Designing a minibinder against a META domain-containing protein from Rhodobacterales

The target sequence: MRLFPLVLIAALAGCVGGKGMSGYDANTVFRLIGLDSAPFTARATIQFAEDGRVTGQAPCNSYFAAQTAPYPAFNVENIGATRMACPDLAAETQFFTALQSMSRSEVLGDTLILRNDAGREMVFKAGD

The starting minibinder: QNYADYFEALYDYYKQKEENGEDFPEDAERQAKQFGEDTLQELGDPDDEEARQATLRFLDLLDLIRRLRRRRQ

This is the structural model for those sequences.
Amino acid sequence: MRLFPLVLIAALAGCVGGKGMSGYDANTVFRLIGLDSAPFTARATIQFAEDGRVTGQAPCNSYFAAQTAPYPAFNVENIGATRMACPDLAAETQFFTALQSMSRSEVLGDTLILRNDAGREMVFKAGD
Amino acid sequence: QNYADYFEALYDYYKQKEENGEDFPEDAERQAKQFGEDTLQELGDPDDEEARQATLRFLDLLDLIRRLRRRRQ
């Protein structure tokens, strides 16, 4: 059926500058490597679904959220996460708090940078 | 290690911005440069050599970009 070509077109659109219908490549997982000009050592990832949902792994928990601003704006709301306790919970709080404060997004090659007007910055690298 | 990954990502970002002829936020670039310079002062130990090299490579790129932009004036 011709809907199969639409799925293919969506995949190709996701490859145009690394962005799909949400403005991001749905197949790319970005790992957080820097937060506010410092390395981030705990595991944190973000992935953008084609329908505007966000999913990922935070230092202790898997999570999901709503992306409510189109690229290159950024806004994440309604973070829901599993409730596992682990030694990295403070880093997880830092990750979620920073993520909710971001208002601009830039994807260039394999790098995603989130920024806000307060001068905060999150640097992610594509991988896994 | 994590410093190396961080400055390698910044290197890739600014290199691609310059190759594409695109602007970048000057405040963000200044902050990244300052962080790189501060990191070099802190990474004096031999065990930090990979991170030190990544940081130096990044700072060298920023210096090159600045020189290239001055030539275009």

The site is a patch of the target's strands and neighboring loops. It includes hydrophobic I33, L108, I113 and V123, charged E106, R115 and K125, and a loop running through S37, A38 and P39. The binder meets it mainly with helix 1, helped by the following loop and helix 2. All structures and binding effects here are computed, and only experiments could confirm them. Each variant is compared with the template, the best design so far, and substitutions are always in the binder.

1. What does P25->D + D27->E + F35->H do? Loop residue P25 rests against the target's R115, while in helix 2, D27 has no lasting contact and F35 covers the target's S37, A38 and P39. Predicted affinity is higher, and this becomes the template. H35 touches only S37, D25 grazes the target's R104, and E27 stays free. Elsewhere, the binder's Y6 gains a hydrogen bond to S37 and its A28 meets R115. The helices may sit better, but no single substitution can take the credit.

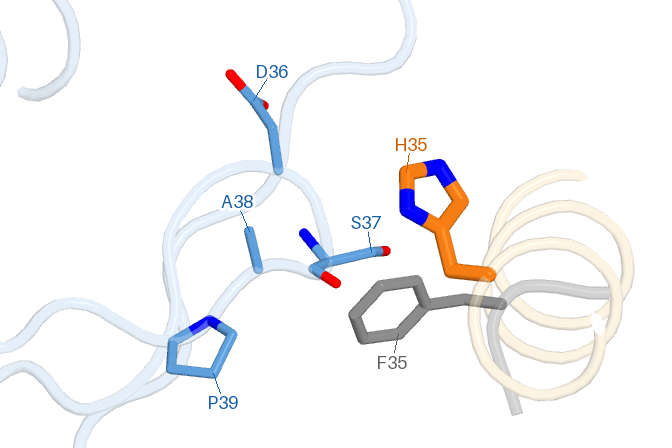
F35->H beside the target's S37, A38 and P39, with the old side chain gray, the new one orange and target residues blue. Dashes in these pictures mark polar contacts in a single prediction; the text goes by what most predictions agree on, which may be fewer bonds.

2. How about D12->E + E22->M? D12 in helix 1 forms a salt bridge with the target's K125, and loop residue E22 lies near the target's E106, another acid. The pair is predicted to boost binding, and both are kept. E12 has no stable partner here, while M22 leans on the target's L108. Trading charge repulsion for a hydrophobic contact is the likely benefit.

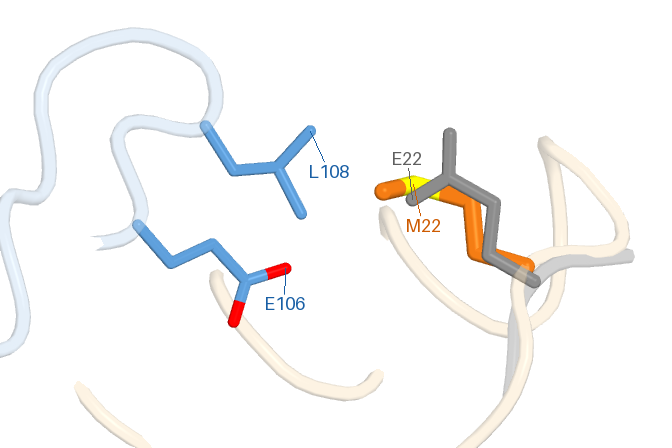
E22->M near the target's E106 and L108.

3. What follows from K17->M + N20->D in helix 1? K17 pairs with the target's E106 and lies against L108, which N20 only brushes. Predicted affinity is much lower, and the template stays. The variant has no reliable placement on the target, so its contacts cannot be read. Removing a positive charge and adding a negative one near E106 is a plausible cause.

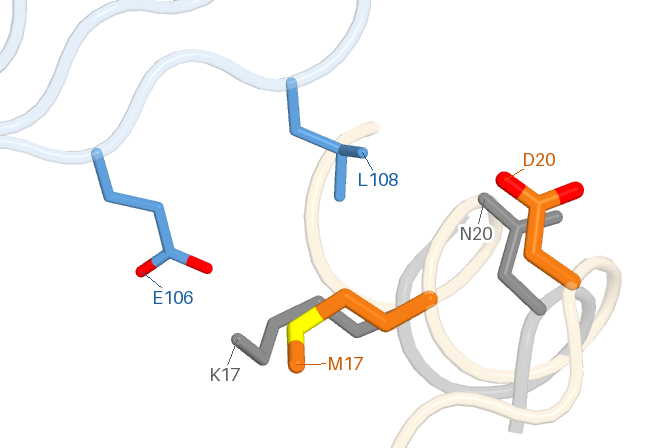
K17->M + N20->D with the target's E106 and L108.

4. Where does Y6->N + M22->E + H35->F lead? Y6 in helix 1 covers the target's G34, S37 and V123, M22 touches L108, and H35 now hydrogen-bonds to S37. The combination is predicted to diminish binding sharply, and no convincing bound arrangement emerges. Asparagine probably cannot fill the space of the tyrosine ring, but the two reversions may share the blame.

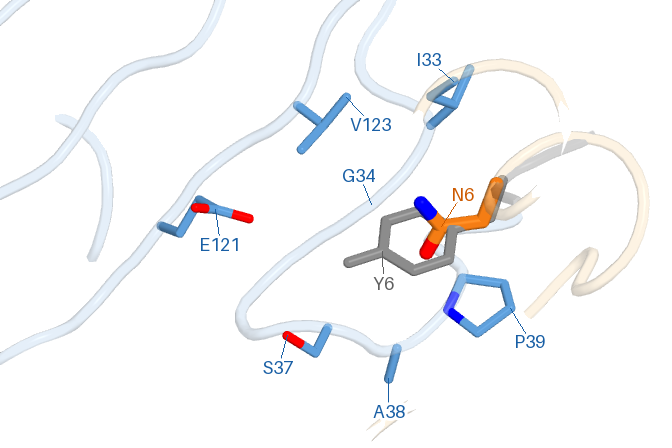
Y6->N, overlaid on the template's pose, near the target's G34, S37 and V123.

5. What about D5->Q + Y13->F + K17->I, all in helix 1? D5 skims the target's I33. Y13 lies across the target's E106, L108, T111 and I113 and hydrogen-bonds to E106 and R115, while K17 pairs with E106 and touches L108. Predicted affinity is far lower. Q5 reaches I33, F13 keeps the ring's packing and I17 still meets L108, but the hydrogen bonds and salt bridge are gone. Hydrophobic contact alone seems insufficient around E106.

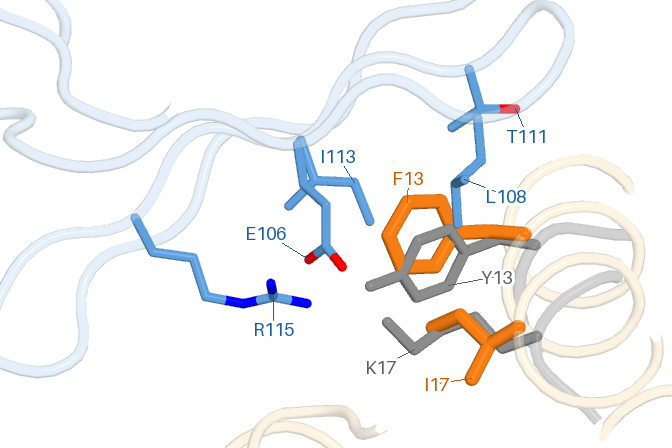
Y13->F + K17->I among the target's E106, L108, T111, I113 and R115.

6. How does Y13->G + K17->F fare? Again, both old residues engage the target's E106 and L108, with Y13 also reaching T111, I113 and R115. The prediction is for greatly diminished binding, with no trustworthy docked position. Glycine removes the whole side chain and tends to loosen a helix, while phenylalanine cannot replace lysine's charge. Either could contribute.

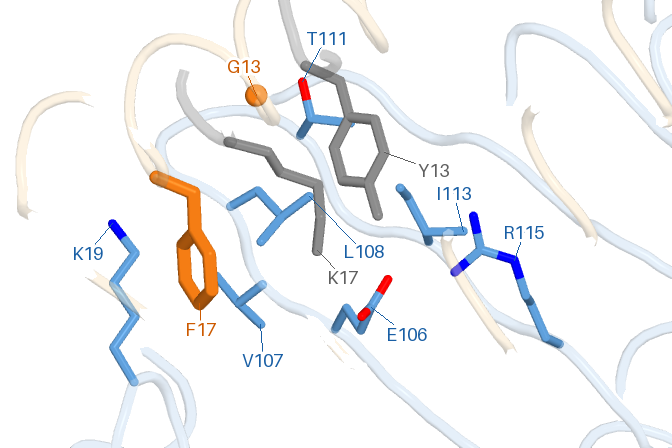
Y13->G + K17->F facing the target's E106, L108, I113 and R115.

7. What happens with E26->D + H35->F in helix 2? E26 makes no consistent contact, and H35 touches and hydrogen-bonds to the target's S37. Predicted affinity is lower. D26 is also free, and F35 meets S37 and A38 without the hydrogen bond, while the binder's Y6 loses its packing against S37. The bulkier ring may disturb that neighbor, though D26 could matter too.

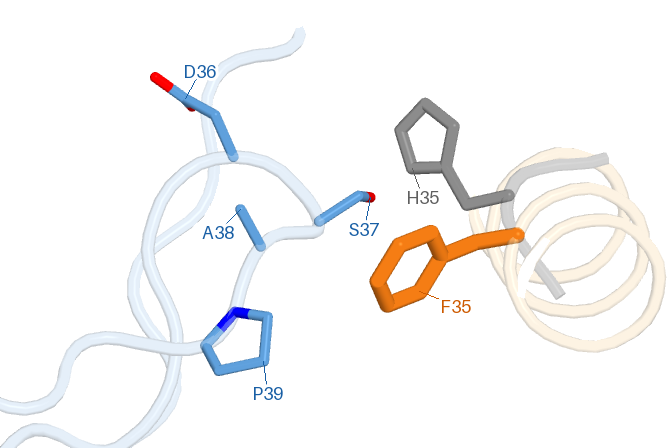
H35->F at the target's S37, A38 and P39.

8. What should we expect of A9->G + A28->L? A9 in helix 1 lightly touches the target's I33 and T111, and A28 in helix 2 sits against R115. Together they are predicted to diminish binding greatly. The same contacts persist, so they offer no explanation. Glycine may destabilize helix 1, and leucine may be too large for its place.

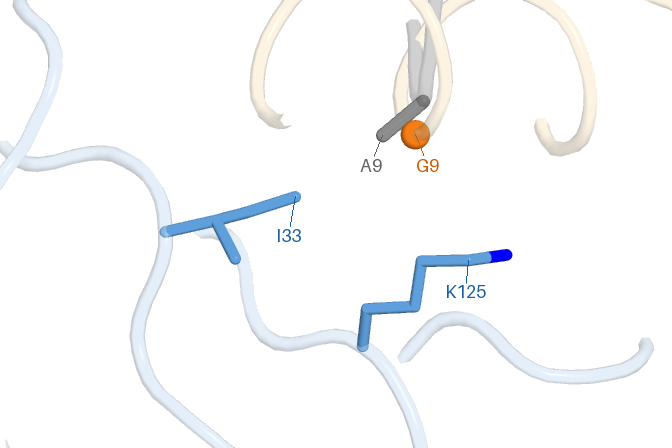
A9->G near the target's I33 and K125.

9. Does M22->V change anything? The methionine reaches from the binder's loop to the target's L108. With valine, predicted affinity is much lower. V22 loses L108 and merely grazes E106. A short, branched side chain apparently cannot span the gap, so being hydrophobic is not enough.

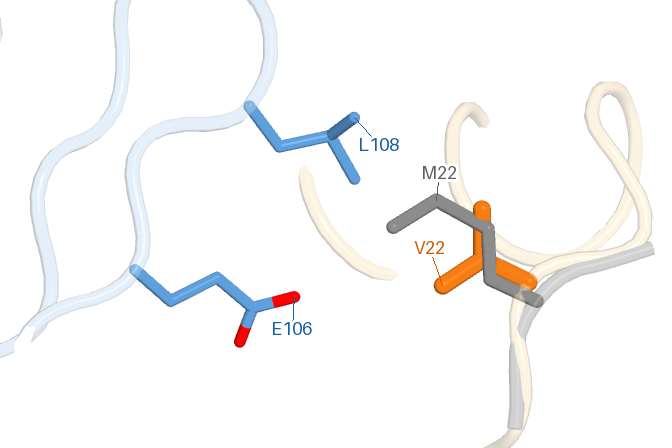
M22->V beside the target's E106 and L108.

10. What comes of D5->Y? The aspartate in helix 1 makes only glancing contact with the target's I33. This substitution is predicted to boost binding and joins the template. Y5 lies against I33 and K125, and the binder's Y6 now meets I33 too. A ring probably covers this hydrophobic spot better than a short acid can.

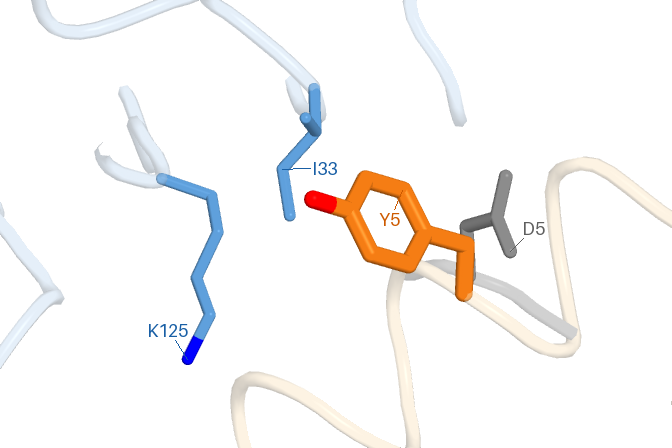
D5->Y with the target's I33 and K125.

11. And Y6->H, next door? Y6 spreads over the target's I33, G34, S37 and V123. Predicted affinity is far lower. H6 keeps S37 and V123 and hydrogen-bonds to the S37 backbone, but loses I33 and G34, and the binder's L10 comes away from V123. The new bond evidently does not repay the lost coverage, which fits the earlier result with asparagine.

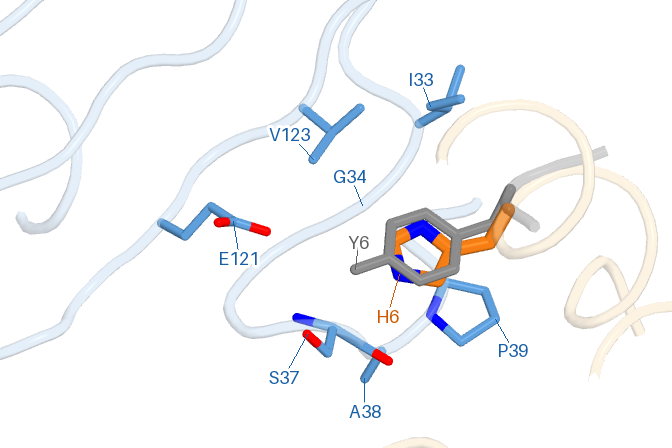
Y6->H among the target's I33, G34, S37 and V123.

12. What does A28->L do by itself? Alanine's methyl group rests on the target's R115. The leucine is predicted to diminish binding. It still touches R115, but the binder's Y6 loses I33, hinting that extra bulk shifts the fit. The penalty is milder than in variant 8, so G9 probably contributed there, although the templates differ.

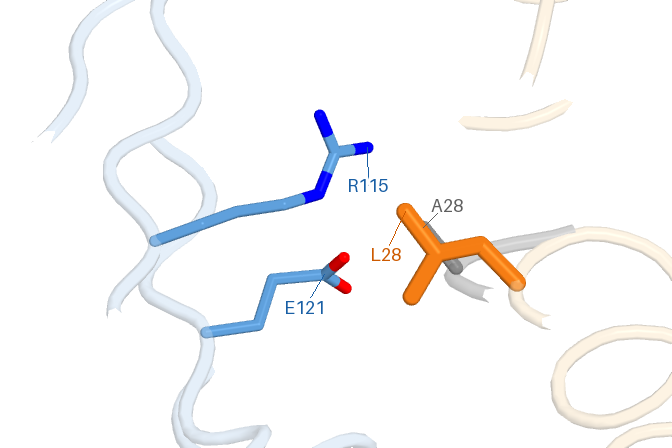
A28->L near the target's R115 and E121.

13. How does the target respond to Q31->R? This helix 2 glutamine hardly reaches the target's G119. Predicted affinity is higher, and the arginine is carried forward. The binder's R31 lies against G119 and hydrogen-bonds to its backbone, although L10 loses the target's V123. Glycine leaves its backbone accessible, which likely suits a long hydrogen-bond donor.

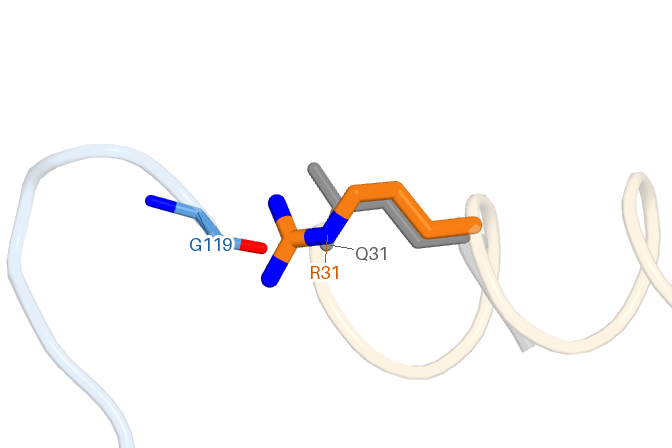
Q31->R at the target's G119.

14. What does M22->V do on this newer template? M22 still leans on the target's L108. Predicted affinity is again lower, though less steeply. V22 only brushes E106, while the binder's L10 regains the target's V123. That recovery may soften the loss, but reach still appears to matter.

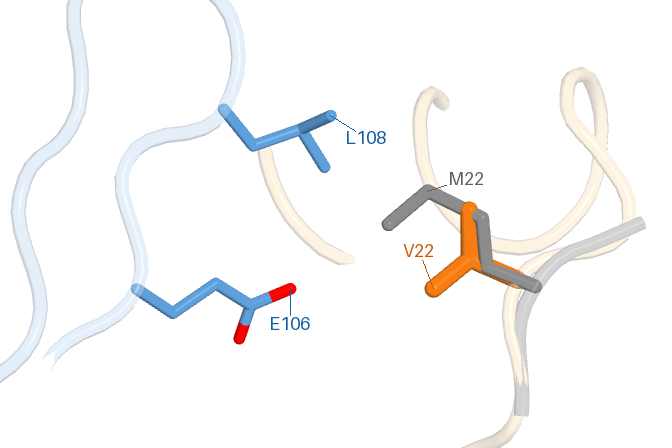
M22->V with the target's E106 and L108.

15. What about H35->Y? The histidine in helix 2 sits against the target's S37. Tyrosine is predicted to diminish binding. It touches the same residue, so the contacts leave the result unexplained. As with phenylalanine in variant 7, a larger ring may fit poorly beside this loop.

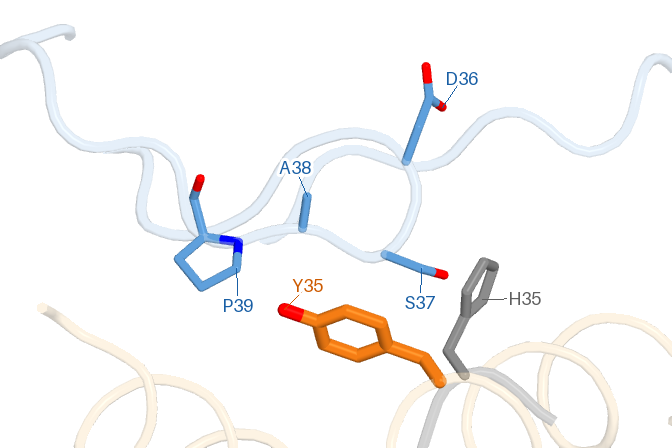
H35->Y beside the target's S37, A38 and P39.

16. What is the effect of Y5->F + H35->A? Y5 now rests on the target's I33, and H35 on S37. Predicted affinity is higher, and both substitutions are kept. F5 and A35 retain those contacts, while the binder's E12 comes near the target's like-charged D110. These contacts do not account for the gain, nor can the substitutions be separated, but neither the hydroxyl at 5 nor a ring at 35 seems necessary.

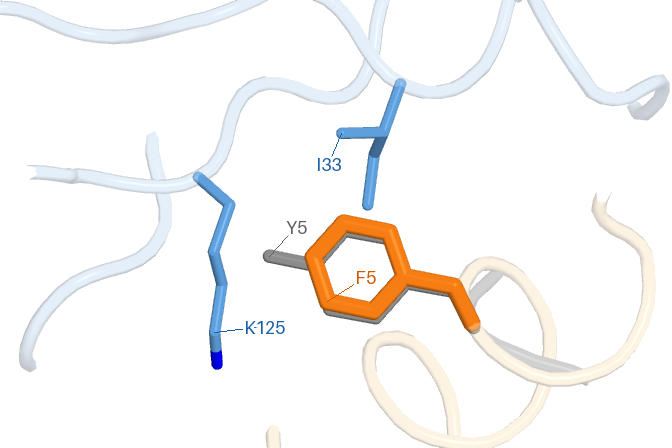
Y5->F near the target's I33 and K125.

Variant 16 is the best overall, with a confidently modelled interface and much higher predicted affinity than the start. It carries D5->F + D12->E + E22->M + P25->D + D27->E + Q31->R + F35->A.

Its sequence: QNYAFYFEALYEYYKQKEENGMDFDEEAERRAKQAGEDTLQELGDPDDEEARQATLRFLDLLDLIRRLRRRRQ

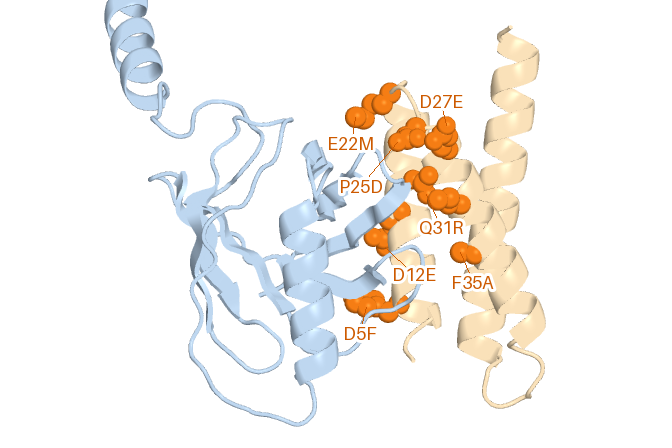
The whole final complex, with the target pale blue, the binder pale orange and side chains that differ from the start as orange spheres.

What does this target want from a binder? The predictions favor an interface carried by helix 1, with an aromatic ring at 5 against the target's I33 and tyrosine at 6 over G34, S37 and V123. They favor keeping Y13 and K17, which combine packing on the target's L108 with polar bonds to E106, although neither was changed alone. The binder's E12 ends up paired with the target's K125, but its own contribution is uncertain.

Beyond that helix, the predictions favor a long hydrophobic side chain at 22 to reach the target's L108, alanine at 28 against R115, and arginine at 31 for the G119 backbone, despite the nearby positive charge of R115. Alanine or histidine suits position 35, beside the target's S37. They argue against smaller polar residues at 6, valine at 22, leucine at 28 and large rings at 35, and, more tentatively, against glycine in helix 1 or added negative charge near the target's E106.